Target, a methylated-DNA–protein-cysteine S-methyltransferase DNA-binding domain from Luminiphilus syltensis: MSTLLDPTRVHTVVARIPEGRVASYGQIAELAGYPRRARWIGKVLSAIPSDSALPWHRVIASSGQITCPRAQDAAQRLKAEGVSVSKRRVSLTRYRWQP
Starting binder, a nanobody of 121 residues: QVQLVESGGGLVQAGGSLRLSCTASGYSFTIGTMAWYRQAPGKERELVAAISRSGSTYYADSVKGRFTISRDNTKNTVSLQMDSLKPEDTAVYYCNAYVRFRGTPLSGSFWGQGTQVTVSS

The predicted pose of the binder on its target:
């Protein structure tokens, strides 16, 4: 059994987030099999190129805040998908991905 | 696997019109939201307009009333009718589409190569 952190597992989980939905870093960590590794999820996602097909913009802080370094880009992508974004904050009650 | 090709850019005088078009090609996907972004030299890329598969639209404040986005789901084409063009609309315009790959829960987004729009005063 590998105990190594595998970014591919993170990418696979993130690719499943539907248009118009968001997930927290902790939620991604749990689904990828790395519970309590939310900070590492942030590192993996920040390394994804901005023009990647992966929907990195759909992953936000558990507070609902868009905290990634590309926050303006992420907010615009979420708005295009019909997600209400105010002051870089998204309602997880309304938009959380329920896989 | 998914290719987006823009057309319709060019040089136009202020007050003029252009119509941009973008067609998504490939197989084994369905297209969700399609959008137009633009990037002027030295500026960050910005969302201009978006349209959902059901036809719901979004427009940036700077283009409301002047630009109209539309789509043809049978051809996987999105268009942007740009009227009353201003020099500040000068930019490279990029098509963006979100897709779901058939037979999987996976989704992704794809970008076109961009088409130049230049509005002279």
């Amino acid at each position: 059994m590998s105990t190594l952190l595998d970014p591919t597992r993170v990418h696979t989980v993130v690719a499943r987030i539907p248009e118009g939905r968001v997930a927290s870093y902790g939620q991604i960590a749990e689904l990828a099999g790395y519970p309590r590794r939310a900070r590492w999820i942030g590192k993996v996602l920040s390394a994804i190129p901005s023009d990647s097909a992966l929907p990195w913009h759909r992953v936000i802080a558990s507070s609902g805040q868009i905290t990634c370094p590309r926050a303006q880009d992420a907010a615009q992508r979420l708005k295009a998908e019909g997600v209400s974004v105010s002051k870089r904050r998204v309602s997880l009650t309304r938009y959380r991905w329920q896989p | 696997q998914v290719q987006l090709v823009e057309s319709g850019g060019g040089l136009v005088q202020a007050g003029g019109s252009l119509r941009l078009s973008c067609t998504a090609s490939g197989y084994s996907f369905t297209i969700g939201t399609m959008a137009w972004y633009r990037q002027a030299p030295g500026k960050e890329r910005e969302l201009v307009a978006a349209i959902s598969r059901s036809g719901s639209t979004y427009y940036a404040d700077s283009v409301k009333g002047r630009f109209t986005i539309s789509r043809d789901n049978t051809k996987n084409t999105v268009s942007l009718q740009m009227d009353s063009l201003k020099p500040e609309d000068t930019a490279v315009y990029y098509c963006n589409a979100y897709v779901r790959f058939r037979g999987t829960p996976l989704s992704g987004s794809f970008w076109g190569q961009g088409t130049q729009v230049t509005v002279s005063s």

The target's family is best known for repairing alkylated DNA. The nanobody sits on a patch built from helices and the loops between them. Small residues (Ala15, Ala53, Ala80) give it shallow, greasy spots, Arg16, Arg58, Arg77 and Lys79 make much of it positive, and Glu19 and Glu81 add a negative corner. Residues are counted straight along each chain, not by an antibody numbering scheme.

In the starting model, the binder's CDR3 does much of the work. Pro105, Leu106, Ser107 and Ser109 run along Arg16, Ala15 and Ala53, while Tyr98 covers His57 and Glu81. Thr33 in CDR1 hydrogen-bonds to Glu19, and Leu47 and Ala50 lie against Ala80. Everything here is computed, not measured: both the structures and the effect of each mutation come from a prediction model's own judgment of the interface. Each mutant is compared with the template, the best design so far, and replaces it only if it does better.

The first mutant is P105Y, in CDR3. Pro105 of the binder rests against the target's Arg16. The mutation is predicted to destabilize the complex strongly, and the model settles on no reliable placement for Tyr105. A likely reason is size: tyrosine is much bulkier than proline, and the spot may not have room for it.

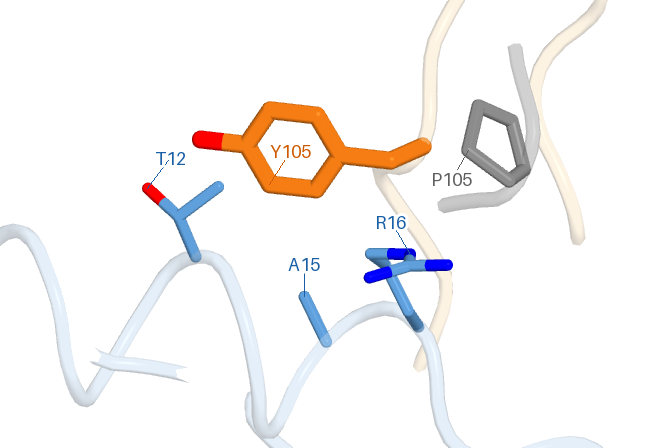
P105Y laid onto the earlier design's pose, with the old side chain in gray, the new one in orange and the target's Thr12, Ala15 and Arg16 in blue. Each close-up shows one of several predicted models, with close polar atoms joined by dashes; the text follows the consensus of the predictions, so the two can differ.

Y98K changes another CDR3 residue. Tyr98 lies over the target's His57 and Glu81. By the model, the mutant is far less likely to bind, and its pose can't be trusted. Lysine's positive charge ought to suit Glu81, so charge attraction alone evidently doesn't carry this position; losing the aromatic ring may matter more here.

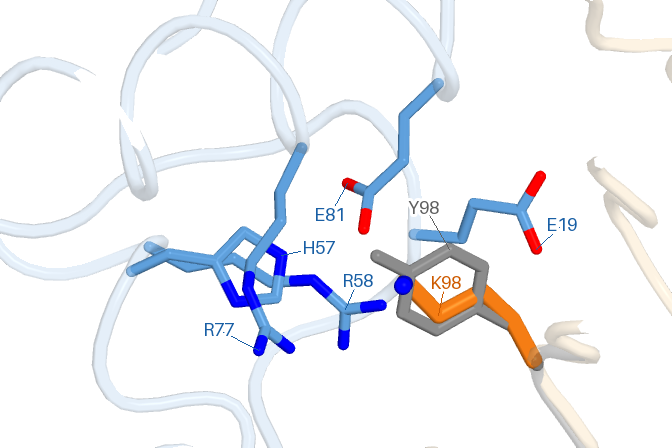
Y98K laid onto the earlier design's pose, near the target's Glu19, His57, Arg58, Arg77 and Glu81.

F110M sits near the end of CDR3, where Phe110 only grazes the target's Ala53. The calculation disfavors the mutation, plainly though not drastically, and gives no dependable new contacts. So slight a contact doesn't explain the loss; phenylalanine may matter more for supporting the loop than for touching the target.

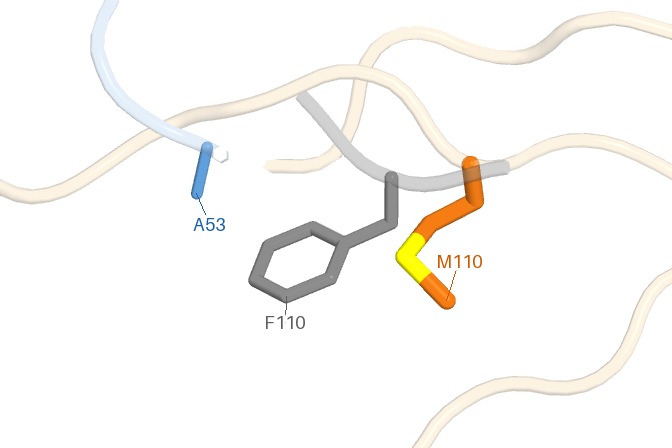
F110M beside the target's Ala53.

In CDR1, G32L replaces a glycine that makes only marginal contact with the target's Glu19. The modelled interaction gets much weaker, with no pose worth reading. Leucine is large and greasy where glycine had no side chain at all, and a charged neighbor like Glu19 offers it little.

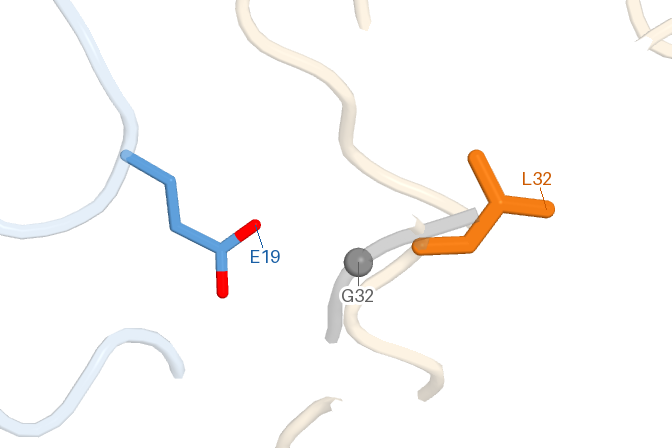
G32L laid onto the earlier design's pose, near the target's Glu19.

G32W tries a bigger, aromatic side chain at the same place, again starting from glycine's light touch on Glu19. This mutation, too, is predicted to be very harmful, and the interface is not modelled with confidence. Bulk next to Glu19 is the simplest shared explanation for the two mutants.

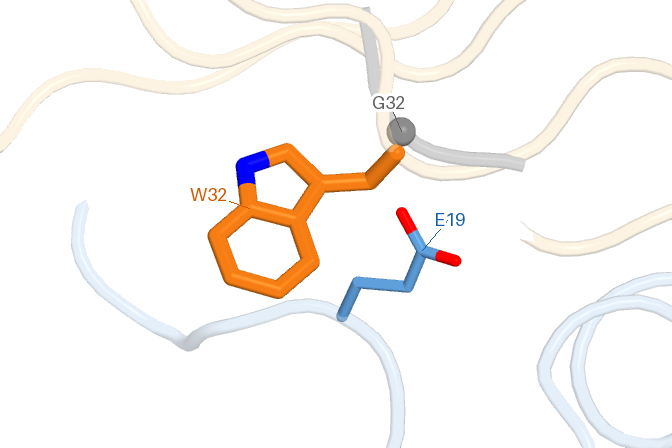
G32W laid onto the earlier design's pose, near the target's Glu19.

T33S is a small change next door. Thr33 hydrogen-bonds to the target's Glu19 through both its backbone and its side chain. The mutant is less likely to bind, by the model, and its contacts can't be read reliably. Serine keeps the hydroxyl but lacks threonine's methyl group, which suggests that the methyl contributes something.

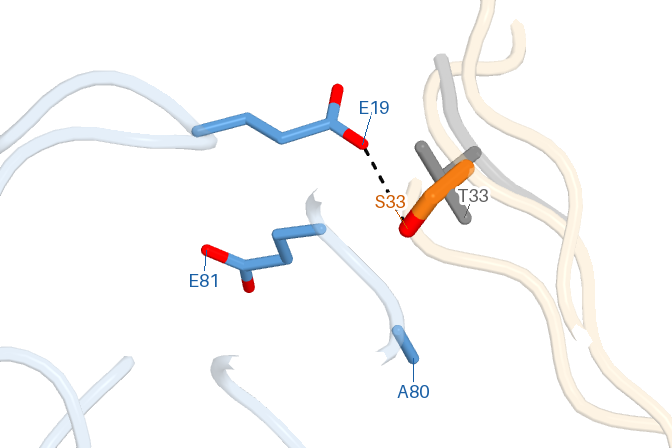
T33S with the target's Glu19, Ala80 and Glu81.

S109R returns to CDR3, where the backbone of Ser109 hydrogen-bonds to the backbone of the target's Ala53. The mutation is strongly disfavored by the calculation, which finds no convincing pose. Arginine is long and charged, and probably hard to fit where the chains run so close together.

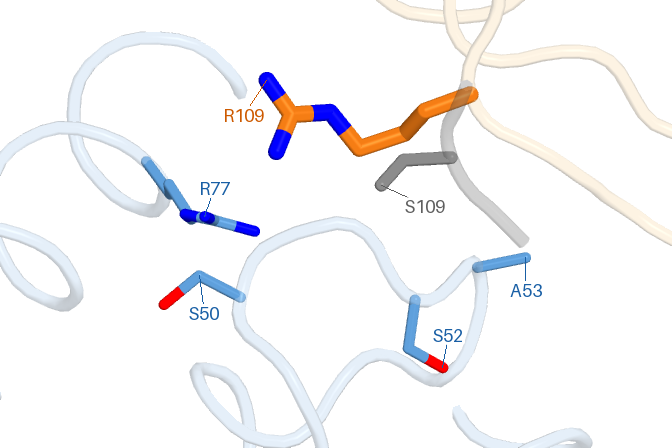
S109R with the target's Ser50, Ser52, Ala53 and Arg77.

G108P changes the residue just before it. Gly108 is at the very edge of contact with Ala53. The mutation is predicted to stabilize the complex, and G108P joins the template. Pro108 now sits against Ala53, Thr33 reaches Ala80 and Leu47 reaches Lys79. There is a price: Pro105 leaves Arg16, and Ser107 loses its hydrogen bonds to the backbone of Ala15. The added greasy contact with Ala53 may be what tips the balance.

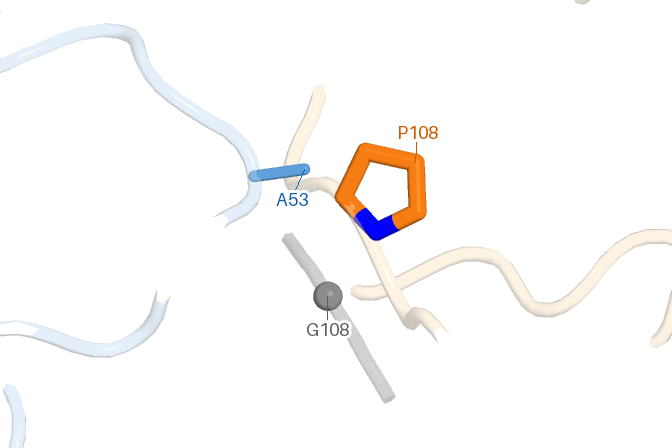
G108P beside the target's Ala53.

L106Q works on the middle of the loop. In this template, Leu106 lies against the target's Ala15 and Ala53. The mutation is predicted to be harmless, leaving the interaction about as strong as before, and the template stays as it is. Gln106 keeps Ala15 but gives up Ala53, and Thr33 loses its touch on Ala80. Why these losses cost nothing, the contacts don't say.

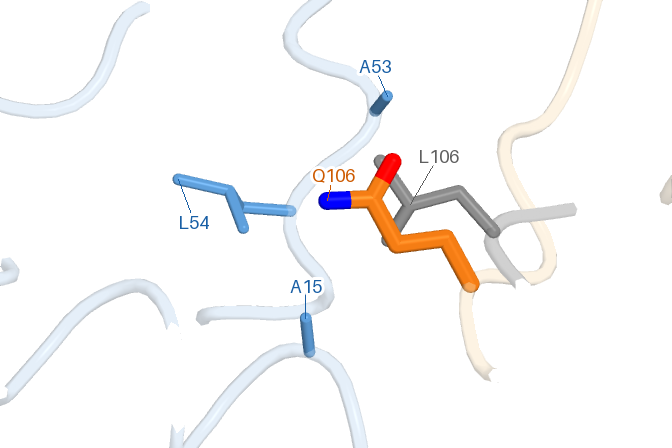
L106Q with the target's Ala15, Ala53 and Leu54.

Y98E goes back to position 98, where Tyr98 now touches Glu19 and Glu81 and hydrogen-bonds to Glu81. The modelled interaction becomes far weaker, without a credible pose. Here a reason is easy to propose: a negative glutamate would face two negative target residues, and like charges repel.

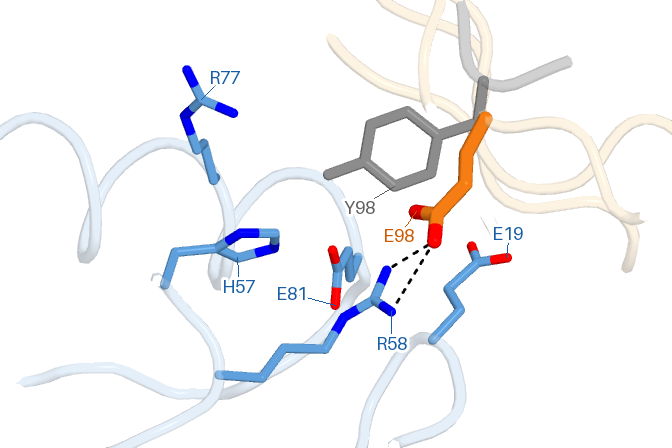
Y98E with the target's Glu19, His57, Arg58, Arg77 and Glu81.

Y98N replaces the same tyrosine, with its contacts to Glu19 and Glu81, by a small, uncharged, polar side chain. The calculation favors this mutation, and Asn98 enters the template alongside Pro108. Asn98 hydrogen-bonds to both glutamates, where tyrosine bonded to one. Pro105 is back on Arg16, and the backbones of Ser107 and Ala15 pair again. Against that, Leu47 and Tyr58 let go of Lys79, and the binder's Arg45 comes near Arg77, a like charge. Being polar without being charged probably suits asparagine to this acidic corner.

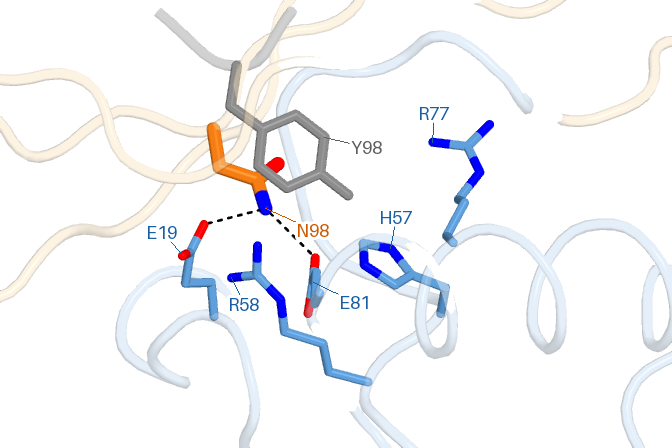
Y98N with the target's Glu19, His57, Arg58, Arg77 and Glu81.

N98H tests a ring that can also hydrogen-bond, in place of an asparagine bonded to Glu19 and Glu81. The mutant is much less likely to bind, by the model, and no trustworthy pose emerges. Histidine is bulkier than asparagine, which may be enough to upset the fit.

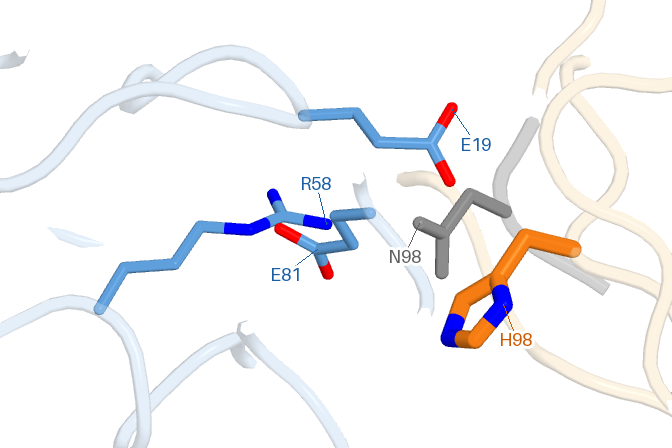
N98H with the target's Glu19, Arg58 and Glu81.

N98K offers the same two glutamates a positive charge, again at the expense of asparagine's hydrogen bonds. It is predicted to be severely harmful, with the interface left unresolved. As with the earlier lysine, opposite charge doesn't rescue the position; the side chain's length could be the trouble, though the contacts can't confirm it.

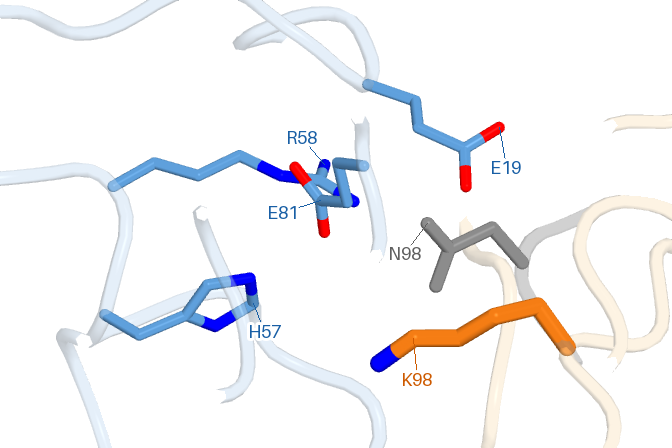
N98K with the target's Glu19, His57, Arg58 and Glu81.

L106F enlarges the greasy side chain in mid-loop, where Leu106 now touches only the target's Ala15. The modelled interaction gets stronger, so Phe106 is carried forward with Asn98 and Pro108. Phe106 stays on Ala15 and also reaches Arg16. A larger, aromatic surface likely covers more of the target here.

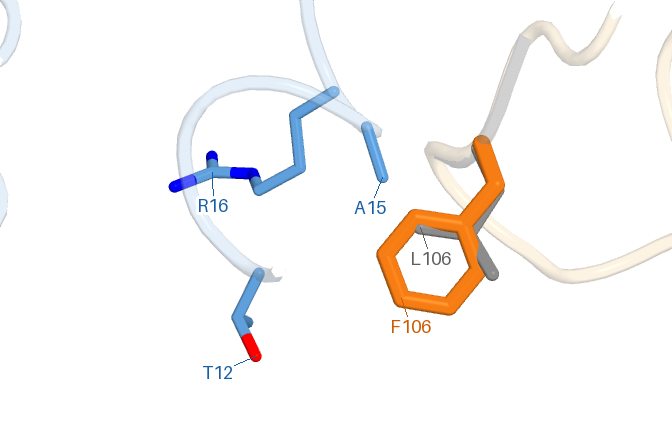
L106F with the target's Thr12, Ala15 and Arg16.

N98F puts an aromatic, purely greasy side chain where Asn98 hydrogen-bonds to Glu19 and Glu81. The complex is predicted to be greatly destabilized, and the model commits to no clear pose. Phenylalanine can't make those side-chain hydrogen bonds, a plausible cost beside two charged residues.

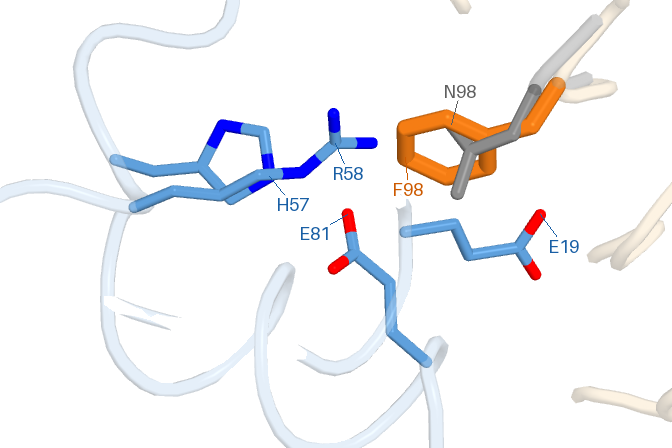
N98F with the target's Glu19, His57, Arg58 and Glu81.

P108G restores the starting glycine, now with Asn98 and Phe106 in place. Pro108 rests against the target's Ala53. The calculation favors the mutation, and the template takes Gly108 back. Contact with Ala53 shrinks to a graze, but Phe106 extends to Thr12, the side chain of Ser107 bonds to the backbone of Ala15, and the backbone of Arg45 bonds to Gln76. Ser107 does lose a backbone hydrogen bond to Arg58. Perhaps glycine's flexibility lets the loop settle better around Phe106.

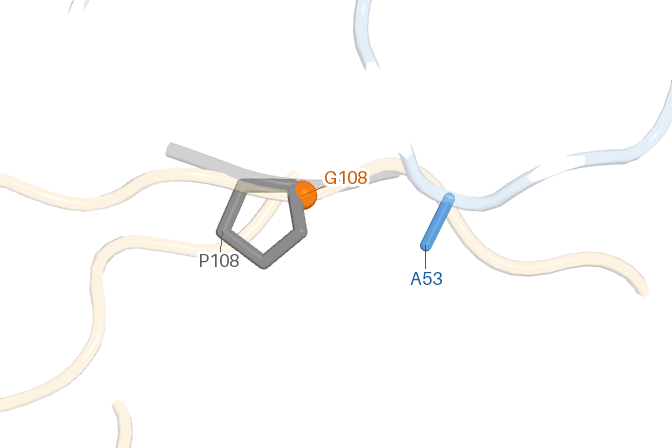
P108G beside the target's Ala53.

G108N gives the same position a polar side chain in place of glycine's faint contact with Ala53. The mutant is predicted to bind less well. Asn108 does gain contact with Ala53, yet Ser107's side chain loses its hydrogen bonds to the backbones of Ala15 and Ile17. More contact at 108 seems to be paid for by its neighbor.

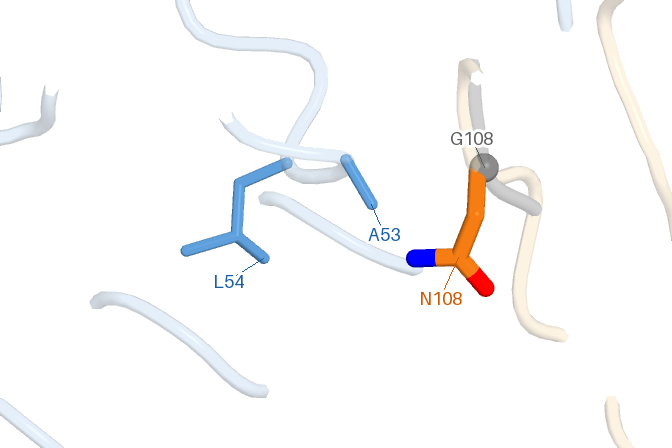
G108N with the target's Ala53 and Leu54.

N98Y brings back the original tyrosine, at the cost of asparagine's hydrogen bonds to Glu19 and Glu81. The modelled interaction weakens dramatically. Tyr98 covers His57 and Glu81 as it first did, and Tyr58 regains Lys79, but Arg45 loses its backbone bond to Gln76 and Trp111 leaves Arg77. The lost polar contacts with the glutamates probably count for more than the ring's added surface.

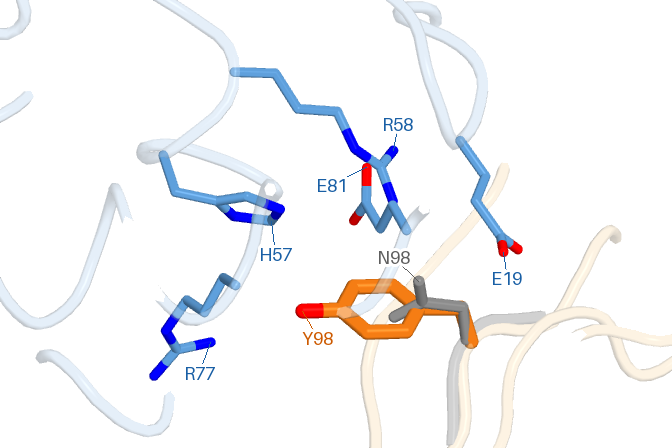
N98Y with the target's Glu19, His57, Arg58, Arg77 and Glu81.

T33V swaps the threonine that hydrogen-bonds to Glu19 through backbone and side chain and also touches Ala80. The mutation comes out neutral, with no real change in predicted binding, and the template stands. Val33 keeps the backbone bond and lies against both Glu19 and Ala80. Its greasy contact may make up for the missing hydroxyl.

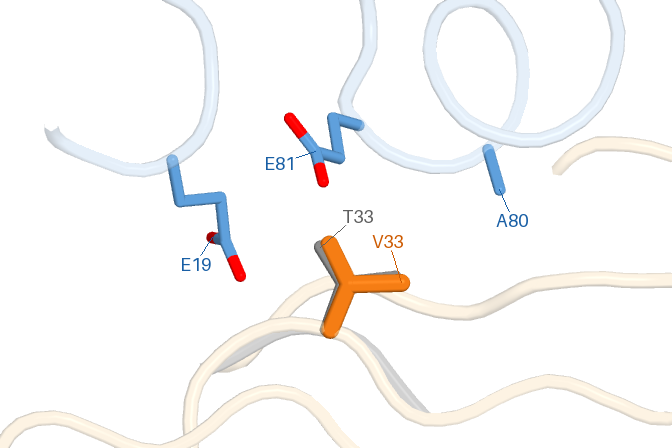
T33V with the target's Glu19, Ala80 and Glu81.

The best design is therefore the template with Asn98 and Phe106, which is Y98N/L106F relative to the start, since position 108 ends as the glycine it began as. It is predicted to bind far better than the starting nanobody, with a confidently modelled interface.

Best design: QVQLVESGGGLVQAGGSLRLSCTASGYSFTIGTMAWYRQAPGKERELVAAISRSGSTYYADSVKGRFTISRDNTKNTVSLQMDSLKPEDTAVYYCNANVRFRGTPFSGSFWGQGTQVTVSS

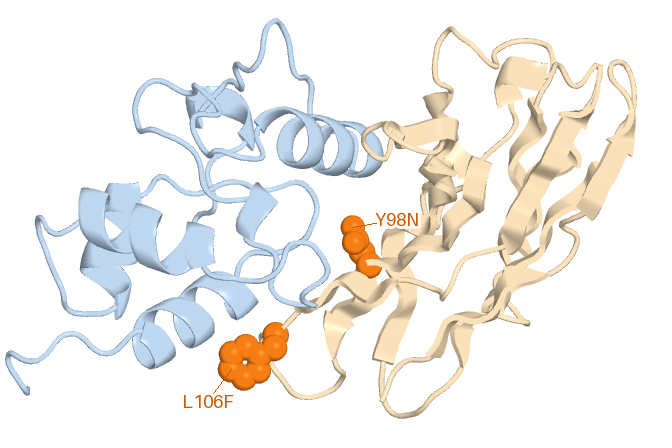
The whole final complex, with the target in pale blue, the binder in pale orange and the side chains that differ from the start as orange spheres.

What does this target want from a binder? At the acidic corner of Glu19 and Glu81, the predictions favor a small, neutral, polar side chain at position 98. Asparagine does well, while lysine, glutamate, histidine, phenylalanine and tyrosine all fall far behind it or behind the tyrosine it replaced. A positive charge is not a shortcut here.

Over Ala15 and Arg16, they favor a large, greasy side chain at 106: phenylalanine beats leucine, and glutamine merely equals leucine. Beside it, Ser107 is worth protecting, since its hydrogen bonds to Ala15, Ile17 and Arg58 tie the loop down, although it was never mutated itself.

Position 108 depends on its surroundings. Proline helps the original loop, but glycine is better once Asn98 and Phe106 are present, and asparagine is worse there. It pays to retest such a position after its neighbors change.

At 33, a side chain with a methyl to set against the target looks useful: threonine and valine come out level, while serine, tested in an earlier template, does worse. The predictions also advise against bulk at Gly32, tyrosine at Pro105, arginine at Ser109 and methionine at Phe110, though each of the last three rests on a single mutant. All of this is what a model prefers, and only an experiment can show whether any of these nanobodies binds.